# Substitutions in a nanobody designed against stonustoxin subunit beta

The binder covers a patch of β-strands and neighboring loops on stonustoxin subunit beta from Clupeocephala, including the C-terminal end of the sequence shown. It is a 123-residue nanobody (VHH) that approaches this surface with all three of its variable loops, CDR1 to CDR3.

Target sequence: MEVIEDQSHPDHPERFDSWVQVLCREGLTGRCYWEVEWRGAVTIGVTYRGITRRGRGYDSLLGFNNKSWSLKCYDDGYTAFYNDSSTVIPLLPSVSTRVGVYVDRPAGSLSFYTVSPGVGGSSHTLTLIHTFSTTFTQEDLLPGFGLYGPGSSVSLCVL

Starting binder: QVQLVETGGGLVQAGGSLRLSCVASGGDFSNIAMGWFRQAPGKERDFVAGINWTFGITYYQDSVKGRFTISRDNAKNTVYLQMNSLKPEDTAVYYCKARLLPFYNIDTVYDVWGRGTLVTVSS

Computed backbone of the complex, before any changes:
């Protein structure tokens, strides 16, 4: 996944001047887990393939419509978005720049975790940030990412 | 517990090819990423190639780009390394690494290493 440099962050949370959003091409099946390294202010999300890709409305913004779910990550916390609902997640004891995303399509869950080093050199602790519960349709689900503000970045983790 | 088993190492002349395989087995898990590292005598273990499991995105050390190809078989939880145009400096023990989430312990992600397979490239 390429890192994309972000534009200036909007000065009003309900206004959108412009923003960068990218979707992965491969659809998710069954139970999937992936990790994302982030910096600054970013959105990590999952969307049905049919999300509007053009226009300036909420229909094209991850988490602000009934086709997508998102977690906004910033230095002092997280906010989860689905449609017209939001949940502010209190700051965890340890803030990590790595987030794990777990989709269980049969169970109808989408969960976000912080990922941090555990005790011992070969394990990493997942701490739950938020879970969305829903009945997923048969439509393809895709990971998606968004950037806010200068100096923000997001990329898929590998080994 | 999940185990990684590498196969396909051996002795090959410079310019030759080998295909390494690594199978992840031993439980129910979500595979996050798999890949290959190598360790030449007296050197540290270095990254060679990796594949993000969910998205199929591949990554390569610069010195092997164009010569090595990583691929996967999702159904078998297996990763392959096709090594072409081998050089004496490719001689090393090749280790498979996997990063995975076992479903019996969803609060922990594990890095697992194989025992390694020796590749020797003669002049």
């Amino acid at each position: 996944m390429e890192v994309i440099e972000d534009q200036s962050h909007p000065d009003h949370p309900e206004r959108f001047d412009s923003w960068v959003q990218v979707l992965c091409r491969e659809g998710l099946t069954g139970r999937c887990y992936w990790e994302v390294e982030w910096r600054g202010a970013v959105t990590i999300g999952v969307t049905y393939r049919g999300i509007t890709r053009r226009g300036r409305g909420y229909d094209s913004l991850l988490g602000f419509n009934n086709k997508s779910w998102s977690l906004k990550c910033y230095d002092d916390g997280y906010t989860a978005f689905y449609n017209d609902s939001s949940t502010v997640i209190p700051l965890l004891p340890s803030v990590s720049t790595r987030v794990g995303v777990y989709v269980d399509r049969p169970a109808g869950s989408l969960s976000f975790y912080t990922v941090s080093p555990g005790v011992g050199g070969s394990s990493h602790t997942l701490t739950l940030i938020h879970t969305f519960s829903t009945t997923f349709t048969q439509e393809d689900l895709l990971p998606g990412f968004g950037l806010y503000g200068p100096g923000s970045s997001v990329s898929l983790c590998v080994l | 517990q999940v185990q990684l088993v590498e196969t396909g190492g051996g002795l090959v002349q410079a310019g030759g090819s080998l295909r390494l395989s690594c199978v992840a087995s031993g439980g129910d898990f979500s595979n996050i990423a798999m890949g290959w590292f190598r360790q030449a005598p007296g050197k540290e273990r270095d990254f060679v190639a990796g594949i993000n499991w969910t998205f199929g995105i591949t990554y390569y050390q610069d010195s092997v780009k164009g010569r090595f190809t990583i691929s996967r078989d999702n159904a078998k939880n297996t990763v392959y390394l096709q090594m072409n145009s081998l050089k004496p400096e490719d001689t090393a023990v090749y280790y498979c690494k996997a990063r995975l989430l076992p479903f019996y312990n969803i609060d922990t992600v594990y890095d697992v290493w194989g025992r390694g397979t020796l590749v020797t490239v003669s002049s």

Numbering runs sequentially along each chain rather than following an antibody scheme. All structures are models, and all binding effects are predicted from them rather than measured. Each variant is made from the template, the best design up to that point, and compared with it.

## A98->G

A98->G, applied to CDR3, yields a binder predicted to be about equivalent to the template. The alanine only grazes target L159, and glycine makes no lasting contact, so the methyl group probably contributes little. Binder I106 gains packing against target Y113, but the template keeps A98.

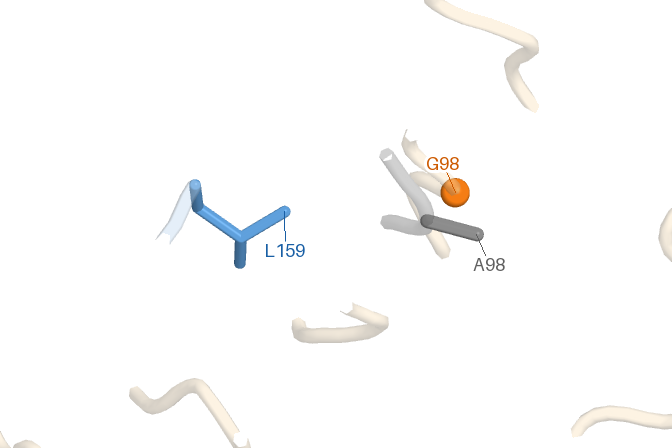
A98->G beside target L159, with the old side chain in gray, the new one in orange and target residues in blue. Only one of the repeated predictions is pictured each time, with dashes for its possible hydrogen bonds; some don't hold up in repeat predictions, and the text doesn't count them.

## K97->S

K97->S, in CDR3, is predicted to bind far more loosely than the template. The lysine lies against target L159, and its long aliphatic stem offers a surface that serine cannot supply. The variant cannot be placed on the target with confidence, so that explanation is tentative. K97 stays.

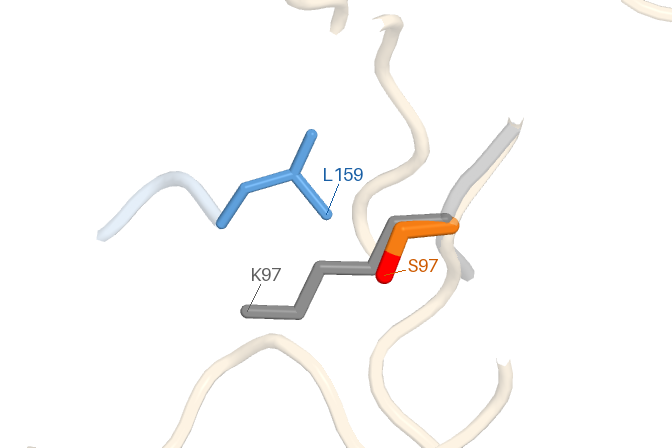
K97->S near target L159, with the variant superimposed on the template's pose.

## S30->I

Bearing S30->I in CDR1, the binder is expected to bind more strongly. Serine only skims target R31, C32 and Y33, whereas isoleucine packs against target Y102. A larger nonpolar side chain plausibly fills space beside this aromatic ring. The variant becomes the template.

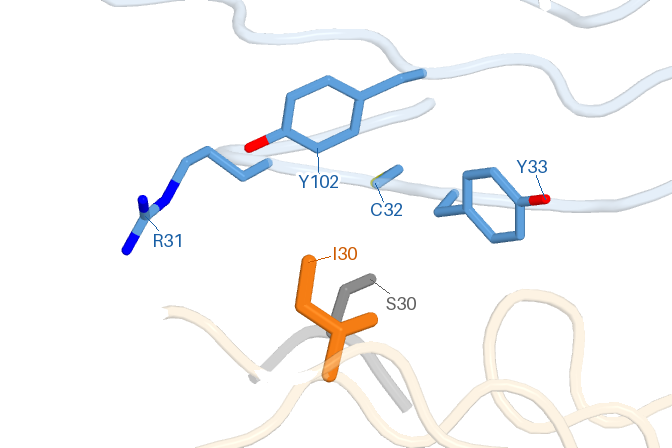
S30->I with target R31, C32, Y33 and Y102.

## A33->V

Checked in silico, A33->V in CDR1 looks like an upgrade. Alanine contacts target V158 and L159; valine rests on L159, and binder Y59 gains a hydrogen bond to that residue's backbone. The extra methyl groups may fit the hydrophobic C-terminus more snugly. V33 is carried forward.

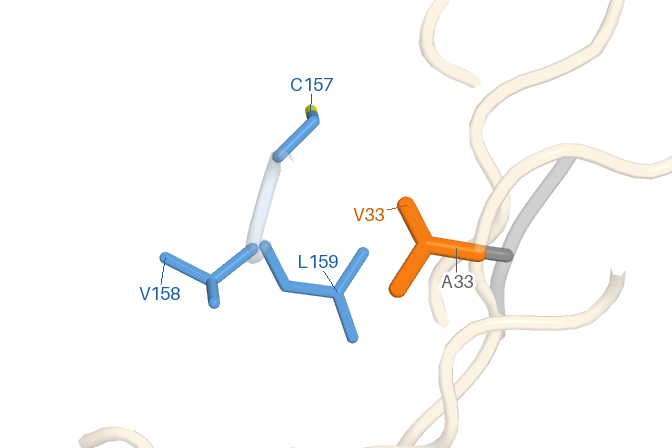
A33->V with target C157, V158 and L159.

## G35->Y

G35->Y, applied to CDR1, yields a looser binder in the prediction. Tyrosine packs on target L159, which glycine scarcely reaches, but binder F37 and K97 lose their contacts with that leucine, and binder Y59 trades its hydrogen bond there for packing. The ring seems to crowd the site, and gains elsewhere, including a salt bridge from binder D28 to target R31, do not compensate. G35 stays.

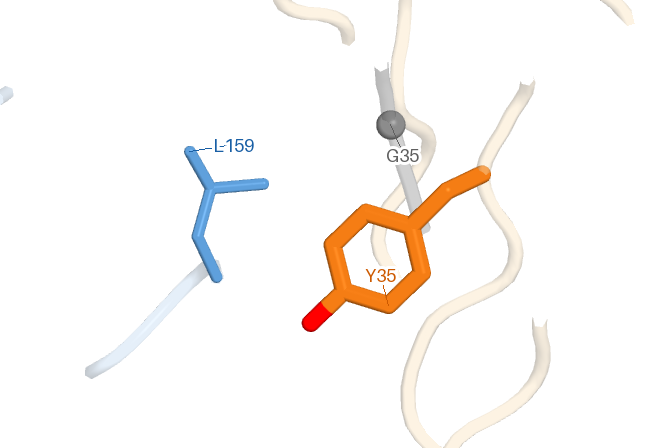
G35->Y beside target L159.

## D107->T

D107->T, in CDR3, is probably tighter than the template, according to the models. Both residues make the same backbone-to-backbone hydrogen bond with target L126, so the contacts do not explain the gain. Threonine's preference for extended conformations, or the removal of a charge, could contribute. T107 enters the template.

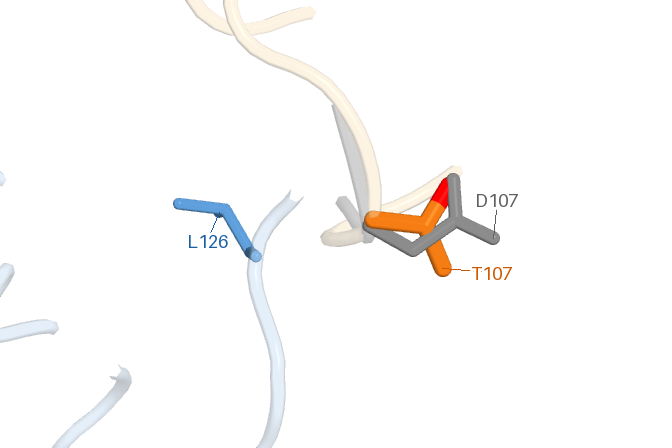
D107->T beside target L126.

## G35->L

With G35->L, the binder is predicted to bind much less strongly. Leucine reaches target L159 as glycine hardly does, but binder V33 and F37 lose their hold on it, and binder T54 loses its packing on target W34. Both replacements at this position cost the F37 contact, suggesting that glycine leaves room for the target's leucine to settle. G35 is retained.

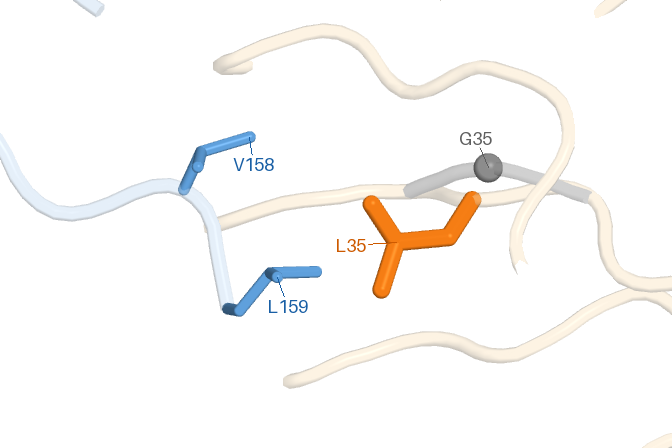
G35->L with target V158 and L159.

## F55->Y

Modelled in CDR2, F55->Y looks like a downgrade. Phenylalanine sits among target C24, W34, P143 and L156. Tyrosine adds a hydrogen bond to W34 but loses C24, while binder I57 picks up target E2. The hydroxyl may be a poor fit for this largely nonpolar pocket, even with a bonding partner. F55 stays.

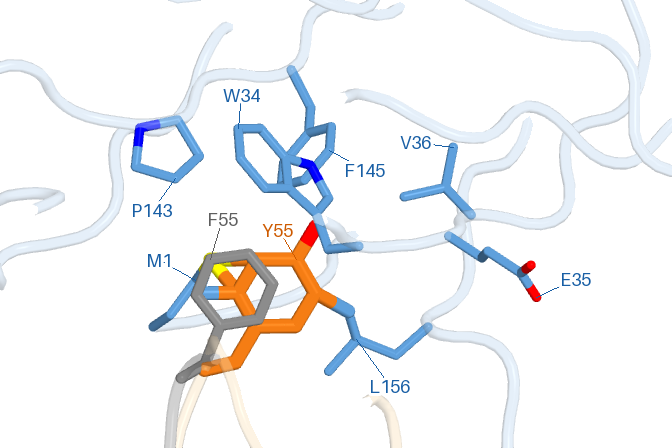
F55->Y with nearby target residues, including W34, P143 and L156.

## I32->P

I32->P, applied to CDR1, yields a far looser binder by computation. Either residue packs on target Y33, and binder L101 even gains a contact with target Y102. However, binder T54 loses its hydrogen bond to the target Y33 backbone and its packing on W34, and binder Y59 loses its bond to target L159. Proline's constrained backbone may reshape CDR1 and disturb the adjacent CDR2. I32 is kept.

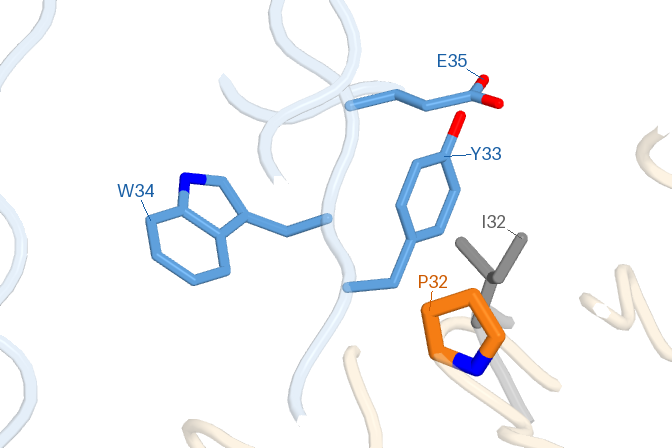
I32->P with target Y33, W34 and E35.

## D111->H

D111->H, in CDR3, is expected to be much looser than the template. Histidine preserves the backbone pairing with target S122 and a hydrogen bond to H124, and adds packing on S122 and S123. Yet binder R99 and Y110 lose their packing on target H124 and S123, respectively, and binder Y59 loses its bond to target L159. The bulkier, normally uncharged ring may unsettle its neighbors. D111 remains.

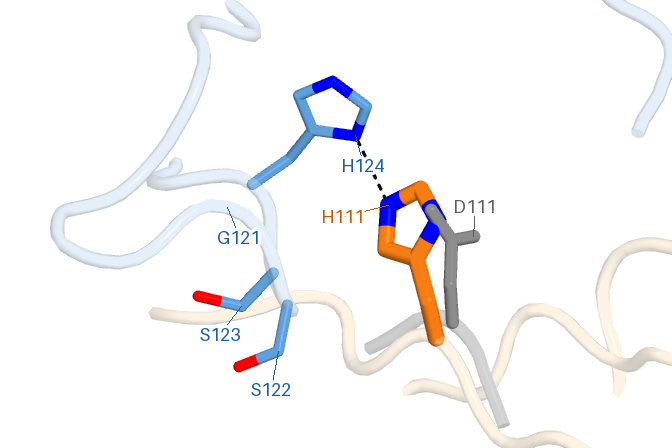
D111->H with target G121, S122, S123 and H124.

## Y59->Q

Bearing Y59->Q in CDR2, the binder is predicted to bind less strongly. Tyrosine packs on target M1 and V158 and hydrogen-bonds to the L159 backbone; glutamine keeps only V158. Binder N52 gains a bond to the target C157 backbone, but binder F37 loses target L159 and binder T54 loses target Y33 and W34. A flexible amide apparently cannot replace the ring and its hydroxyl. Y59 stays.

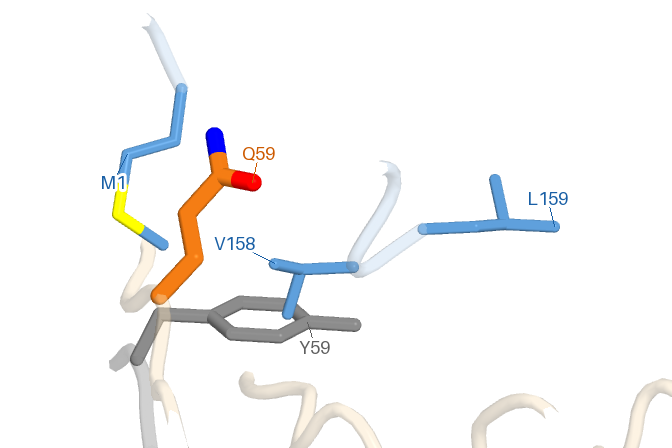
Y59->Q with target M1, V158 and L159.

## Y110->T

Checked in silico, Y110->T in CDR3 looks like a step down. Tyrosine lies against target S123, whereas threonine merely brushes S122 and S123. The shorter side chain probably covers too little of the target here. The template keeps Y110.

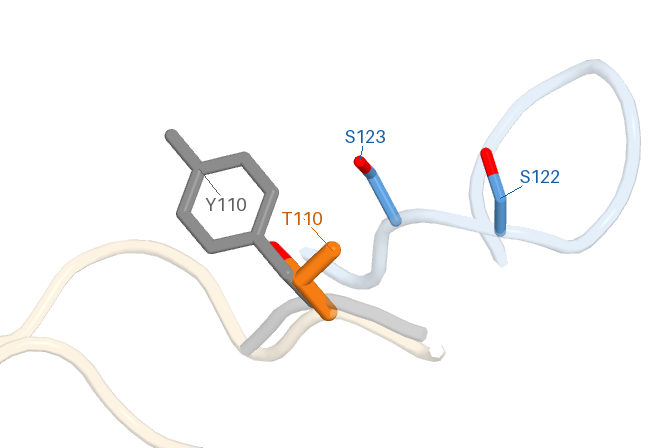
Y110->T with target S122 and S123.

## I30->E

I30->E, applied to CDR1, yields a binder computed to be far looser. In the template, isoleucine packs on target R31, Y33 and Y102. Glutamate makes only glancing contact with R31 and forms no salt bridge despite the opposite charge. Binder F47 and Y59 also lose interactions with target L159, and binder T54 with target W34. As with serine, the result suggests that this site prefers nonpolar bulk. I30 stays.

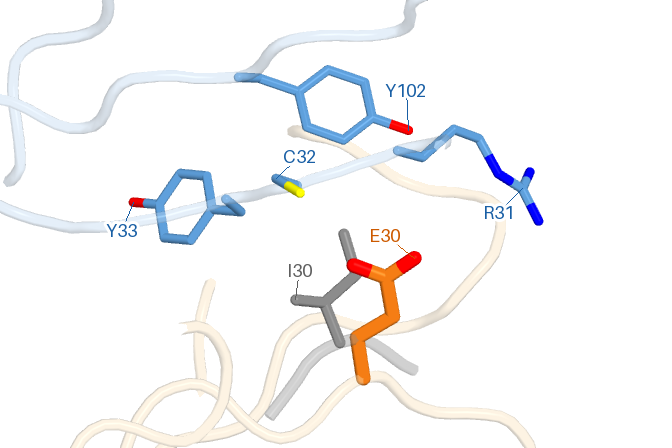
I30->E with target R31, C32, Y33 and Y102.

## F103->L

F103->L, in CDR3, is predicted to be tighter than the template. Phenylalanine there packs only on target R31, while leucine reaches both R31 and Y102. Binder D28 regains its salt bridge with target R31, and binder N52 its hydrogen bond to the target C157 backbone. The smaller aliphatic side chain may nest more easily between arginine and tyrosine. L103 is adopted.

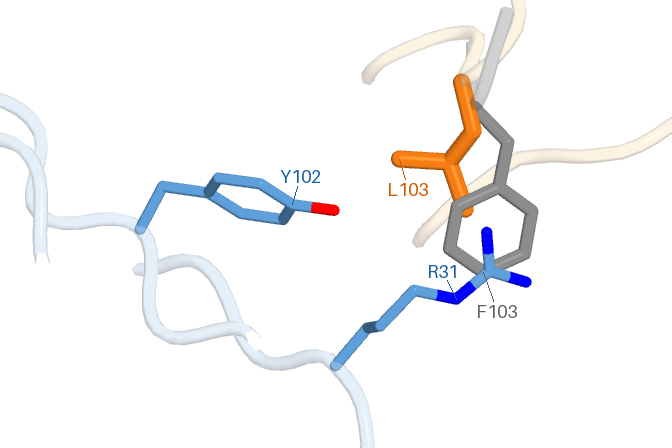
F103->L with target R31 and Y102.

## Y59->K

With Y59->K, the binder is expected to bind less strongly. Like glutamine, lysine keeps the contact with target V158 but gives up the packing on M1 and the hydrogen bond to the L159 backbone. The shared losses suggest that tyrosine's value lies in making these interactions together. Y59 is retained.

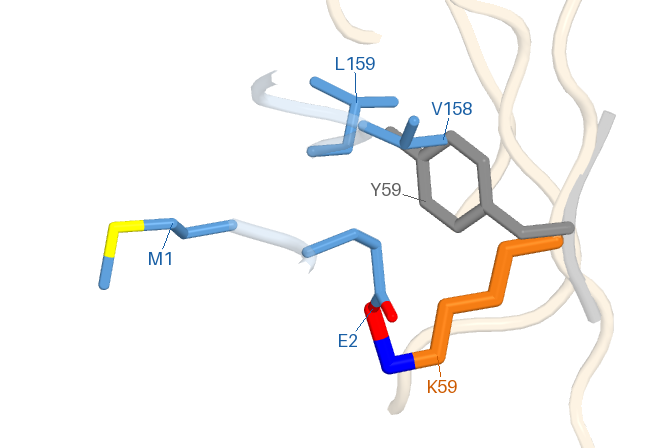
Y59->K with target M1, E2, V158 and L159.

## The resulting design and what the target favors

The best design combines S30->I, A33->V, F103->L and D107->T. It is predicted to bind far more strongly than the starting nanobody, and its interface is modelled with confidence.

Final binder: QVQLVETGGGLVQAGGSLRLSCVASGGDFINIVMGWFRQAPGKERDFVAGINWTFGITYYQDSVKGRFTISRDNAKNTVYLQMNSLKPEDTAVYYCKARLLPLYNITTVYDVWGRGTLVTVSS

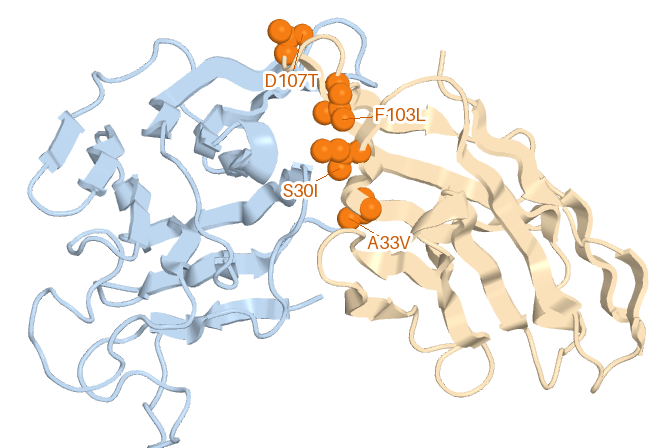
The final complex, with the target in pale blue, the binder in pale orange and side chains that differ from the start as orange spheres.

The predictions favor aliphatic side chains on the target's R31, Y33 and Y102 patch, supplied by binder I30, I32 and L103, with binder D28 pairing with R31. Around target L159, they favor valine at binder position 33, lysine at 97, tyrosine at 59 and glycine at 35, which appears to leave room for contact with framework residues F37 and F47. The pocket formed by target C24, W34, P143 and L156 prefers phenylalanine to tyrosine at binder position 55.

Along target S122 to L126, CDR3 pairs backbone to backbone through positions 107, 109 and 111. Here the models favor threonine at 107, a large side chain such as tyrosine at 110, and aspartate at 111. Binder R99 adds a salt bridge to target E35, although no variant tests it.

The predictions argue against bulk at binder position 35, proline at 32, polar residues at 30, histidine at 111, and giving up K97 or Y59. A new local contact is not enough: several substitutions gain one while their neighbors lose others, and are predicted to bind less tightly overall.